# Designing a nanobody against an excisionase family protein

The surface covered by the binder combines leucine-rich helices with neighbouring loops and a stretch of tail near the C-terminus. It belongs to an excisionase family DNA binding protein from Micromonosporaceae, possibly just one domain of it. All structures and binding changes here are computed predictions, not measurements.

Target sequence: METQSQDFVYTVAEAARQLKIGRTAMYELVMSGQVRSVTIGRSRRVPAKCIAEYLTQLLEQPADVPAAA

Starting nanobody: QVQLQESGGGLVQPGGSLRLSCTASESIFSILAMGWYRQISGKERELVARIVMMRPKTDYSDSVKGRFTITRDNTKNTVYLQMNSLKRGDTAVYYCNARALLRPKLYDIWGQGTQVTVSS

The predicted pose of the binder on its target:
Amino acid sequence: METQSQDFVYTVAEAARQLKIGRTAMYELVMSGQVRSVTIGRSRRVPAKCIAEYLTQLLEQPADVPAAA
Amino acid sequence: QVQLQESGGGLVQPGGSLRLSCTASESIFSILAMGWYRQISGKERELVARIVMMRPKTDYSDSVKGRFTITRDNTKNTVYLQMNSLKRGDTAVYYCNARALLRPKLYDIWGQGTQVTVSS
């Protein structure tokens, strides 16, 4: 269940705000391919579904359960 | 550094309800998701419910779907787990989990655990 359409397309700055990270950090994720993006004209844009894909991949990592005390 | 403050839990009869809450302290980390795992005696710790903080998306284990509801407080890093129609099989220690991103590493933060006992 989502509060925003998966078809929405963000600027890099808007995408950074979605993850609560800096613009430079988001740009690095985009340029490394960790967050997929598209170019529309001269502008790089980040579809909402690509942010969701990245978060899903991160959250698929097994939880690091602490050792019992 | 992120700390979790848990509350709720206790003893309840089958069919009863409990509400757990968990608040993550303010930090430089981006909290991506919060939720609960549980450890039933003799079993591995398992996901119960999780909510993604920046875009409300919830995940539930099949064993709790339709009975448990995770929600978030829109003004804080606080999540709630409403546990309805409790069964003896829900008896476990429930651990709040927060998944935090500090580029590029994903960190798991855990609460101390809250006992939930369903017994007549």

Residues are numbered sequentially along each chain, not by an antibody scheme. CDR1, CDR2 and CDR3 are the nanobody's binding loops. Each round edits the binder, working from the best design so far.

## CDR1 and the target's helices

The first round changes Ser30 to Leu in CDR1. The starting design has no reliable placement on the target, so the serine has no known partners. Would this variant be predicted to outcompete it?

Yes, plausibly it would, and the edit is kept. The binder now settles with Leu30 against the target's Met1, Leu19, Lys20 and Leu55. Leucine probably supplies a nonpolar foothold that the small, polar serine cannot.

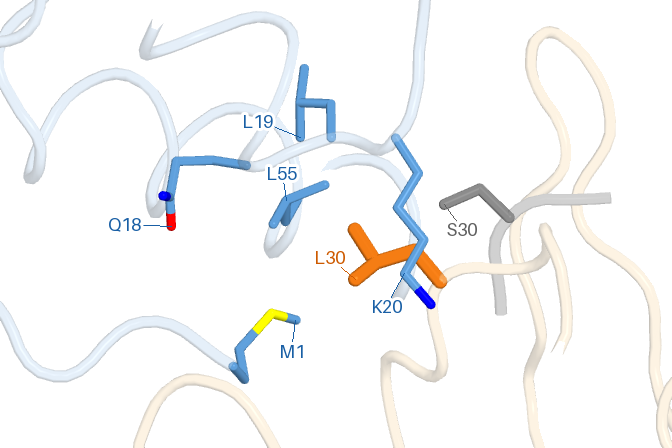
Ser30 to Leu beside the target's Met1, Leu19, Lys20 and Leu55, with the old side chain gray, the new one orange and target residues blue. In every panel, a dashed line is a polar contact in that particular model; a bond that most other predictions lack is treated as absent in the text.

The next round changes Ile28 to Tyr and Leu32 to Tyr. Ile28 grazes the target's Lys20, while Leu32 rests on its Leu55, Leu58 and Leu59. Could the tyrosines give a tighter modelled hold?

No, the predicted hold is far looser, and both are discarded. No dependable pose remains. A large ring with a polar tip may fit poorly among those leucines, though either edit could be responsible.

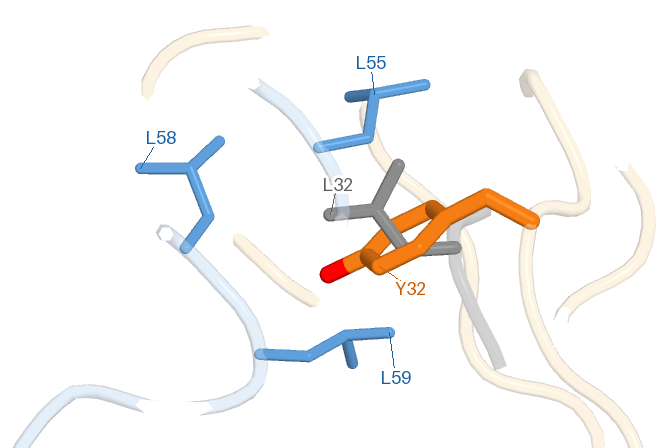
Leu32 to Tyr, with the target's Leu55, Leu58 and Leu59.

## CDR3, the helix end and the tail

In CDR3, Asp108 lies against the target's Ala63 and Asp64 and hydrogen-bonds to the backbone of Asp64. Is the target expected to be bound less tightly after changing Asp108 to Phe?

Yes, much less tightly in the prediction, so aspartate stays. The variant cannot be placed with confidence. A phenyl ring cannot take over a carboxylate's hydrogen bonding, and its bulk may also obstruct the tail.

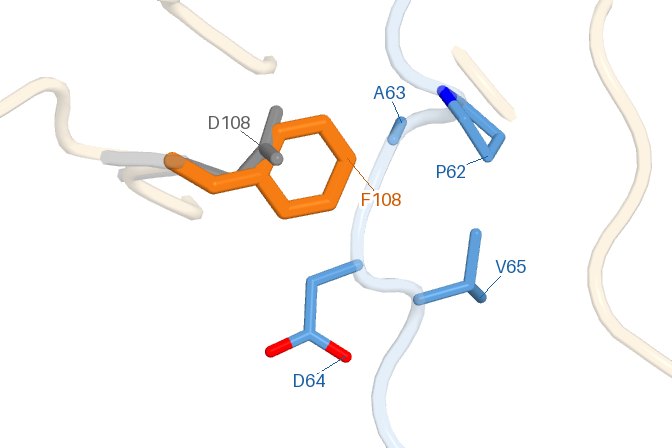
Asp108 to Phe, overlaid on the earlier pose, with target residues Pro62 to Val65.

The binder's Leu106, also in CDR3, only brushes the target's Leu58 and Gln61. Could changing Leu106 to Asn boost the predicted affinity?

No, predicted binding stays about level, and the edit is not adopted. Asn106 contacts Leu58 and hydrogen-bonds to its backbone, while the binder's Arg50 bonds to the backbone of Leu59. The binder's Leu101 trades target Leu58 for Leu19, and its Arg99 stops packing against Leu59. These gains and losses may simply cancel.

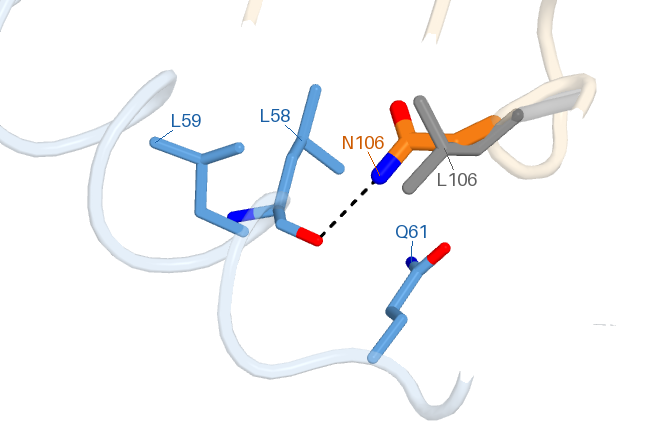
Leu106 to Asn, with the target's Leu58, Leu59 and Gln61.

Arg99 in CDR3 hydrogen-bonds to the backbone of the target's Leu59, Gln61 and Pro62, and leans on Leu59 and Ala63. After changing Arg99 to Lys, is the binder predicted to bind less or more strongly?

Less strongly, by the model's account, so arginine stays. The pose becomes uncertain. Lysine preserves the charge, which suggests that geometry matters: arginine's broad guanidinium group can reach several backbone carbonyls where the helix ends, a task harder for a single amino group.

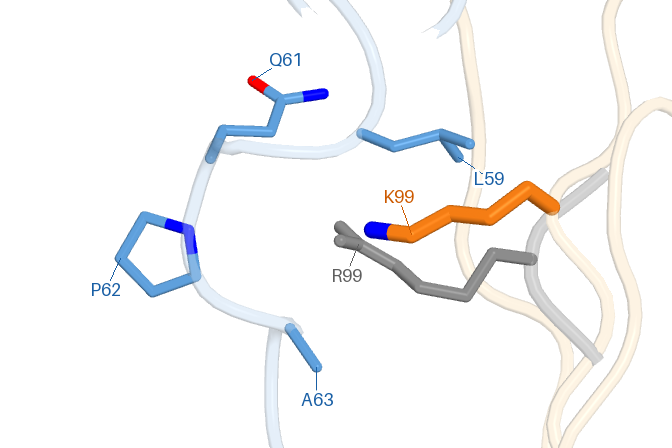
Arg99 to Lys, with the target's Leu59, Gln61, Pro62 and Ala63.

This round changes Ile28 to Ser in CDR1 and Pro104 to Thr in CDR3. The isoleucine skims the target's Lys20, and the proline has no consistent partner. What is the predicted consequence for binding?

Predicted binding is enhanced, and both edits carry forward. Ser28 still skims Lys20, and Thr104 now meets the target's Leu29. The binder's Arg103 gives up Leu29 and a salt bridge to target Glu28, and its Leu32 leaves Leu58. Removing proline may let CDR3 settle more comfortably, but the two edits' contributions cannot be separated.

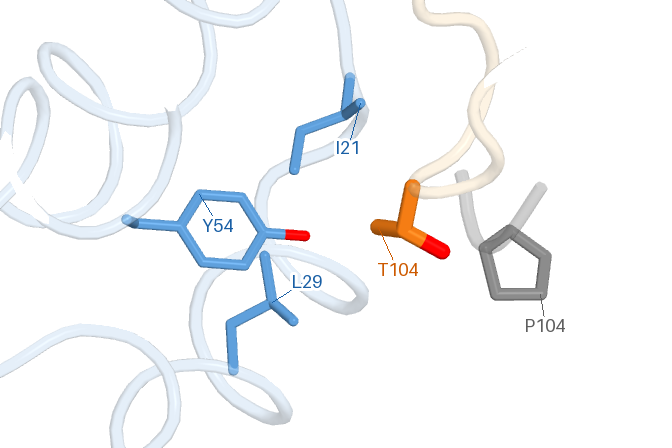
Pro104 to Thr, with the target's Ile21, Leu29 and Tyr54.

## Around the target's Leu19, Leu58 and Leu59

The binder's Leu30 now sits on target Leu19, and its Leu101 on target Leu58. Would a variant changing Leu30 to Pro and Leu101 to Asn be expected to outcompete the best design so far?

No, in the prediction it loses by a wide margin and is dropped. It finds no trustworthy pose. Proline restricts the backbone and asparagine puts an amide beside a leucine, so either could spoil a nonpolar contact.

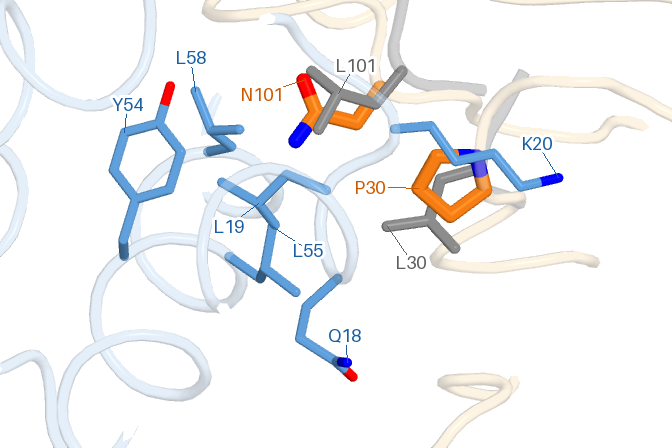
Leu30 to Pro and Leu101 to Asn, overlaid on the earlier pose, with the target's Leu19, Lys20, Tyr54, Leu55 and Leu58.

Another round changes Arg99 to Leu and Leu101 to Phe. The arginine bonds to the target's backbone at Leu59, Gln61 and Pro62, and the leucine touches target Leu58. Could this pair tighten the modelled hold?

No, the computed hold is far looser, and the pair is set aside. The binder has no reliable placement. A leucine side chain cannot make arginine's hydrogen bonds, which is a likely cause. This round cannot show what the phenylalanine does by itself.

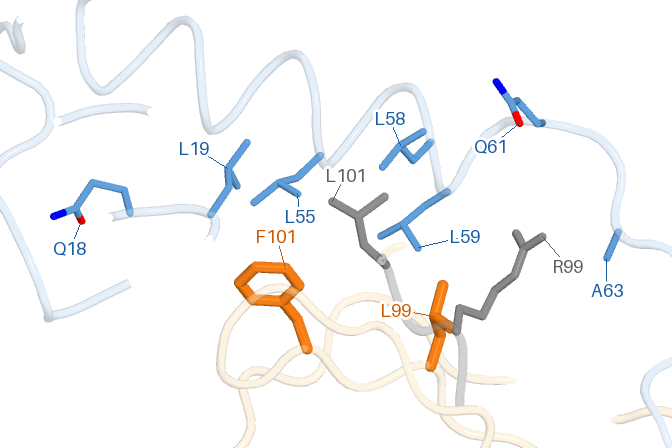
Arg99 to Leu and Leu101 to Phe, with the target's Leu19, Leu58, Leu59, Gln61 and Ala63.

In the best design so far, Leu106 rests against the target's Leu59. Is the target predicted to be bound less tightly after changing Leu106 to Ile?

Yes, the model has it bound less tightly, so leucine remains. Ile106 contacts Leu58 instead. The binder's Ala33 loses Leu59, its Leu101 loses Leu58, and its Phe29 loses a backbone hydrogen bond to target Lys20. New contacts from binder Arg50 to the Leu59 backbone and from binder Trp110 to Asp64 apparently do not compensate. Since asparagine was tolerated here, isoleucine's branching next to the backbone is a likelier problem than polarity.

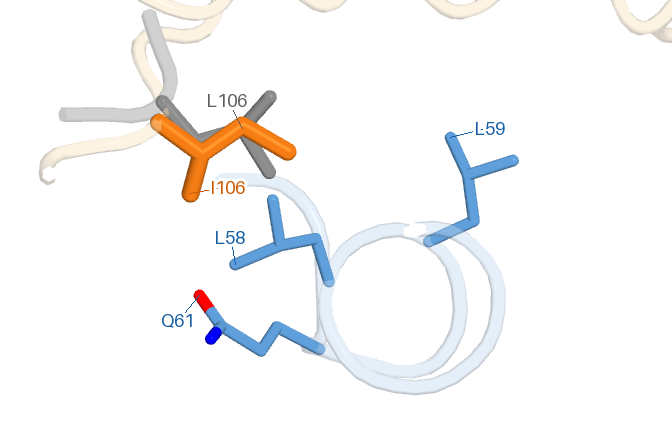
Leu106 to Ile, with the target's Leu58, Leu59 and Gln61.

Ala33 in CDR1 sets its methyl group against the target's Leu59. Could changing Ala33 to Ser boost the computed affinity?

No, binding is expected to stay about level, and alanine is retained. Ser33 makes only glancing contact with Leu59, and the backbone bond from binder Phe29 to target Lys20 disappears. Serine is probably small enough to fit, but its hydroxyl gains no partner on the target.

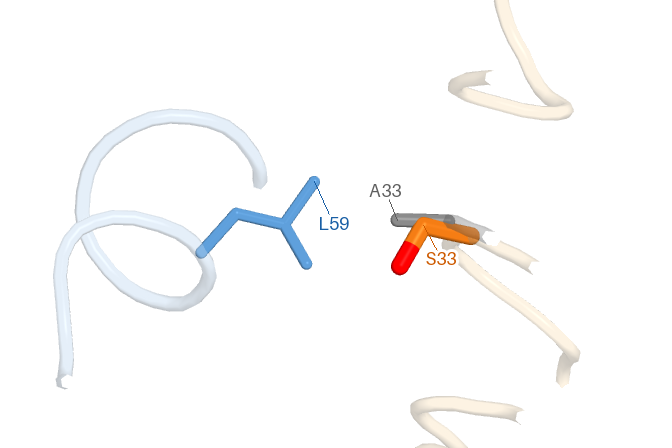
Ala33 to Ser, with the target's Leu59.

Next come Arg99 to Met and Leu101 to Ile, replacing the arginine bonded to the target's backbone at the helix end and the leucine on target Leu58. Is this variant predicted to bind less or more strongly?

Far less strongly in the model, so neither edit is kept. No convincing pose emerges. Methionine has much of arginine's length but none of its hydrogen bond donors, which could explain the result, although the isoleucine may contribute.

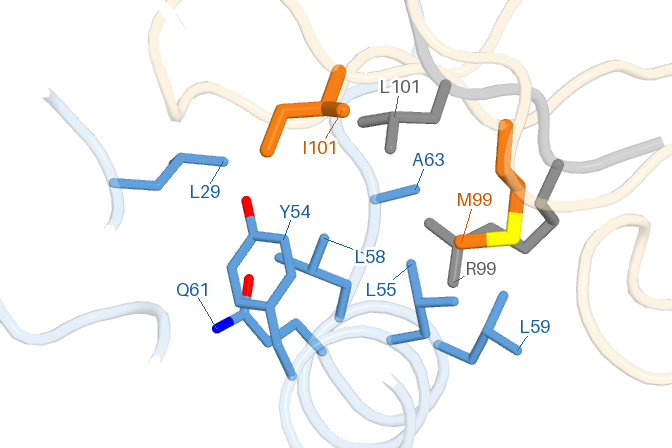
Arg99 to Met and Leu101 to Ile, with the target's Tyr54, Leu58, Leu59, Gln61 and Ala63.

The following round changes Ser28 to Ala and Leu101 to Ile. The serine lightly touches the target's Lys20, and the leucine lies on its Leu58. How does predicted binding respond?

Predicted binding is reduced, and both edits are discarded. Ala28 has no lasting contact, Ile101 only grazes Leu58, and binder Phe29 loses its backbone bond to Lys20. Either edit may loosen the fit. A pose survives with Ile101, however, which points to Arg99 to Met as the main trouble in the previous round.

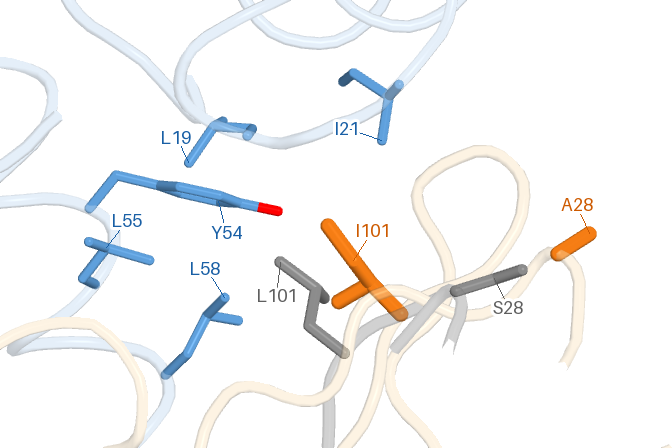
Leu101 to Ile and Ser28 to Ala, with the target's Leu19, Ile21, Tyr54, Leu55 and Leu58.

Now Leu101 to Phe is made alone, replacing the side chain that rests on target Leu58. Would this variant be predicted to outcompete the best design so far?

Yes, plausibly it would, and it becomes the best design so far. Phe101 keeps Leu58 and adds the target's Leu19 and Tyr54. The broad ring seems to span a nonpolar patch that leucine only partly covers. The earlier result for this edit paired with Arg99 to Leu therefore most likely reflects the missing arginine.

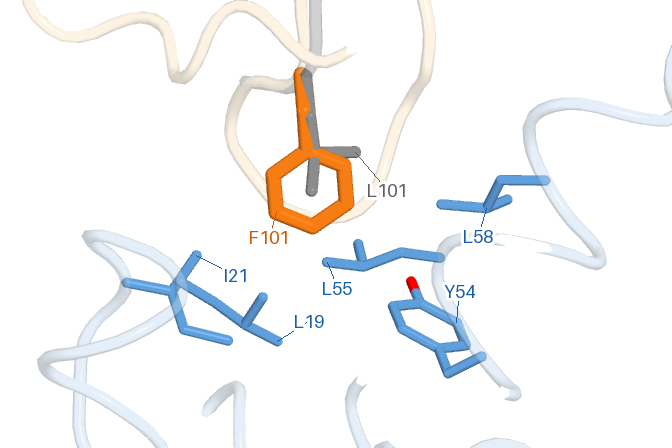
Leu101 to Phe, with the target's Leu19, Ile21, Tyr54, Leu55 and Leu58.

## The three loops around the leucine face

Back in CDR1, Leu30 lies against the target's Leu19. Could changing Leu30 to Tyr give a tighter predicted hold?

No, the modelled hold is looser, so leucine stays. Tyr30 touches the target's Met1, Leu19 and Lys20, and binder Phe101 gains target Ile21. These added contacts do not explain the decline, and they show that touching more residues need not improve a design.

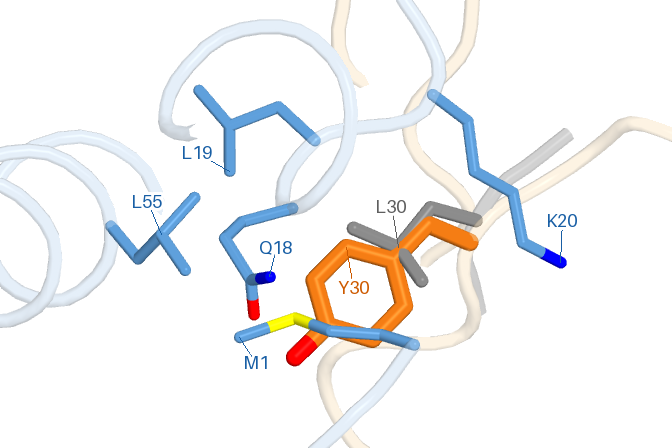
Leu30 to Tyr, with the target's Met1, Gln18, Leu19, Lys20 and Leu55.

The binder's Leu32 nestles against the target's Leu55 and Leu59. Is the target expected to be bound less tightly after changing Leu32 to Gln?

Yes, the prediction is for much weaker binding, and the edit is rejected. The binder adopts a different pose, with Gln32 hydrogen-bonded to the target's Tyr54 and lying against Leu58. An amide is probably costly to bury between leucines, and the new bond does not appear to repay the lost fit.

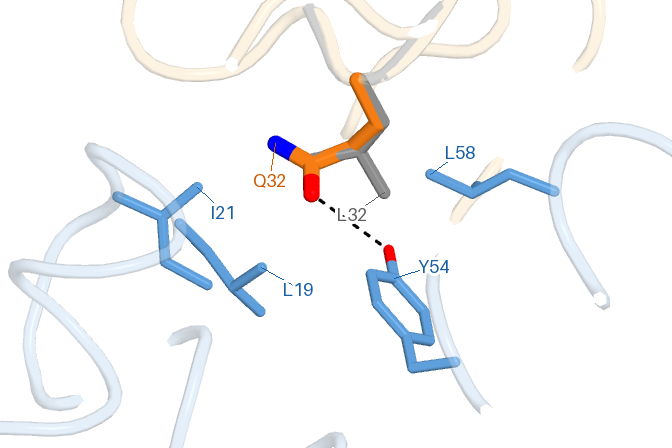
Leu32 to Gln, with the binders overlaid and the target's Leu19, Ile21, Tyr54 and Leu58 drawn.

In CDR3, Arg99 still bonds to the backbone of the target's Leu59, Gln61 and Pro62. Could changing Arg99 to Ser boost the predicted affinity?

No, predicted binding drops sharply, so arginine remains. The pose shifts, leaving Ser99 just brushing Leu59. The binder's Met54 gains target Met1, but its Asp108 and Trp110 lose their bonds to the backbone of Asp64, and its Arg45 loses Val65. Serine is presumably too short to secure the helix end, and the tail contacts seem to depend on that anchor.

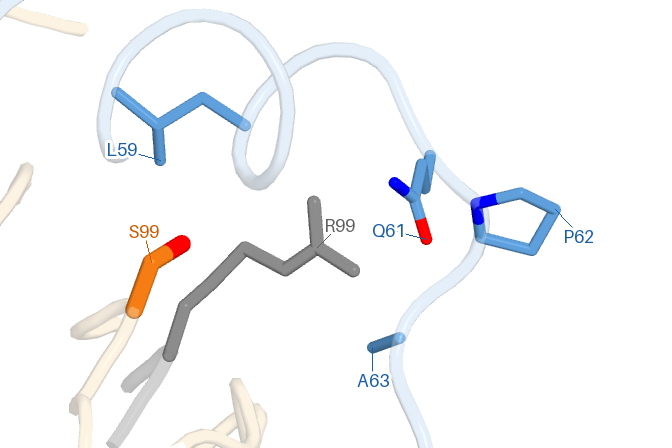
Arg99 to Ser, with the target's Leu59, Gln61, Pro62 and Ala63.

In CDR2, Met54 lies on the target's Leu55. After changing Met54 to Phe, is the binder predicted to bind less or more strongly?

More strongly, the model suggests, and the edit is kept. Phe54 retains Leu55 and also reaches the target's Ala52 and Leu59. A flat, rigid ring probably covers these successive helical turns better than flexible methionine does.

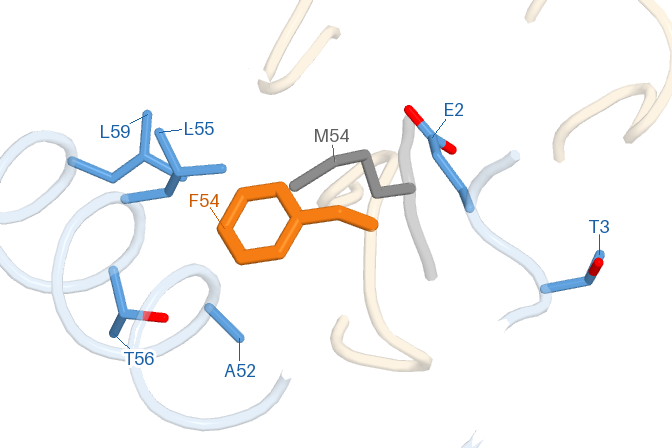
Met54 to Phe, with the target's Ala52, Leu55, Thr56 and Leu59.

## What this target wants from a binder

The best design overall carries Ile28 to Ser, Ser30 to Leu, Met54 to Phe, Leu101 to Phe and Pro104 to Thr. It has a confidently modelled interface and is predicted to bind far better than the start.

Final sequence: QVQLQESGGGLVQPGGSLRLSCTASESSFLILAMGWYRQISGKERELVARIVMFRPKTDYSDSVKGRFTITRDNTKNTVYLQMNSLKRGDTAVYYCNARAFLRTKLYDIWGQGTQVTVSS

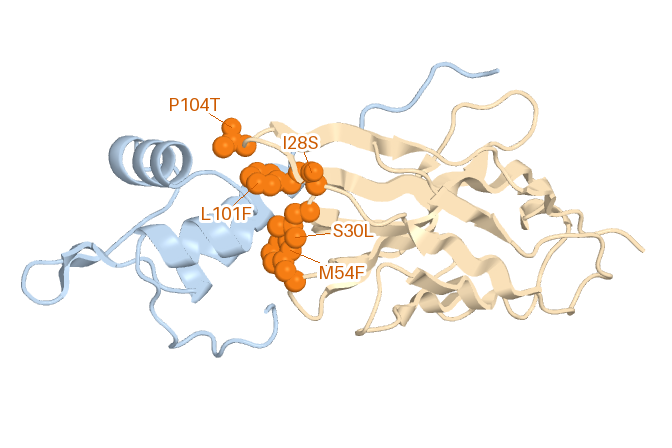
The final complex, with the target pale blue, the binder pale orange and side chains that differ from the start as orange spheres.

The predictions favor nonpolar cover for the target's leucines. The binder's Leu30 sits on Leu19, its Leu32 on Leu55 and Leu59, and its Ala33, Val52 and Leu106 around Leu59. Phenylalanine suits binder position 54, along the helix, and position 101, across the target's Leu19, Ile21, Tyr54 and Leu58. At the edges, binder Thr104, which arrived together with Ser28, meets Leu29, and binder Arg55 hydrogen-bonds to Thr56.

At the helix end and tail, the predictions favor hydrogen bonds to the target's backbone. Arg99 appears central, since every variant replacing it fares worse. The binder's Asp108 and Trp110 bond to Asp64, while its Arg45 and Trp110 cover Val65 and Pro66.

Binder positions 33 and 106 tolerate serine and asparagine respectively, without gain. The predictions argue against tyrosine at 30, glutamine at 32, isoleucine at 106, phenylalanine at 108 and giving up the arginine at 99, even for lysine.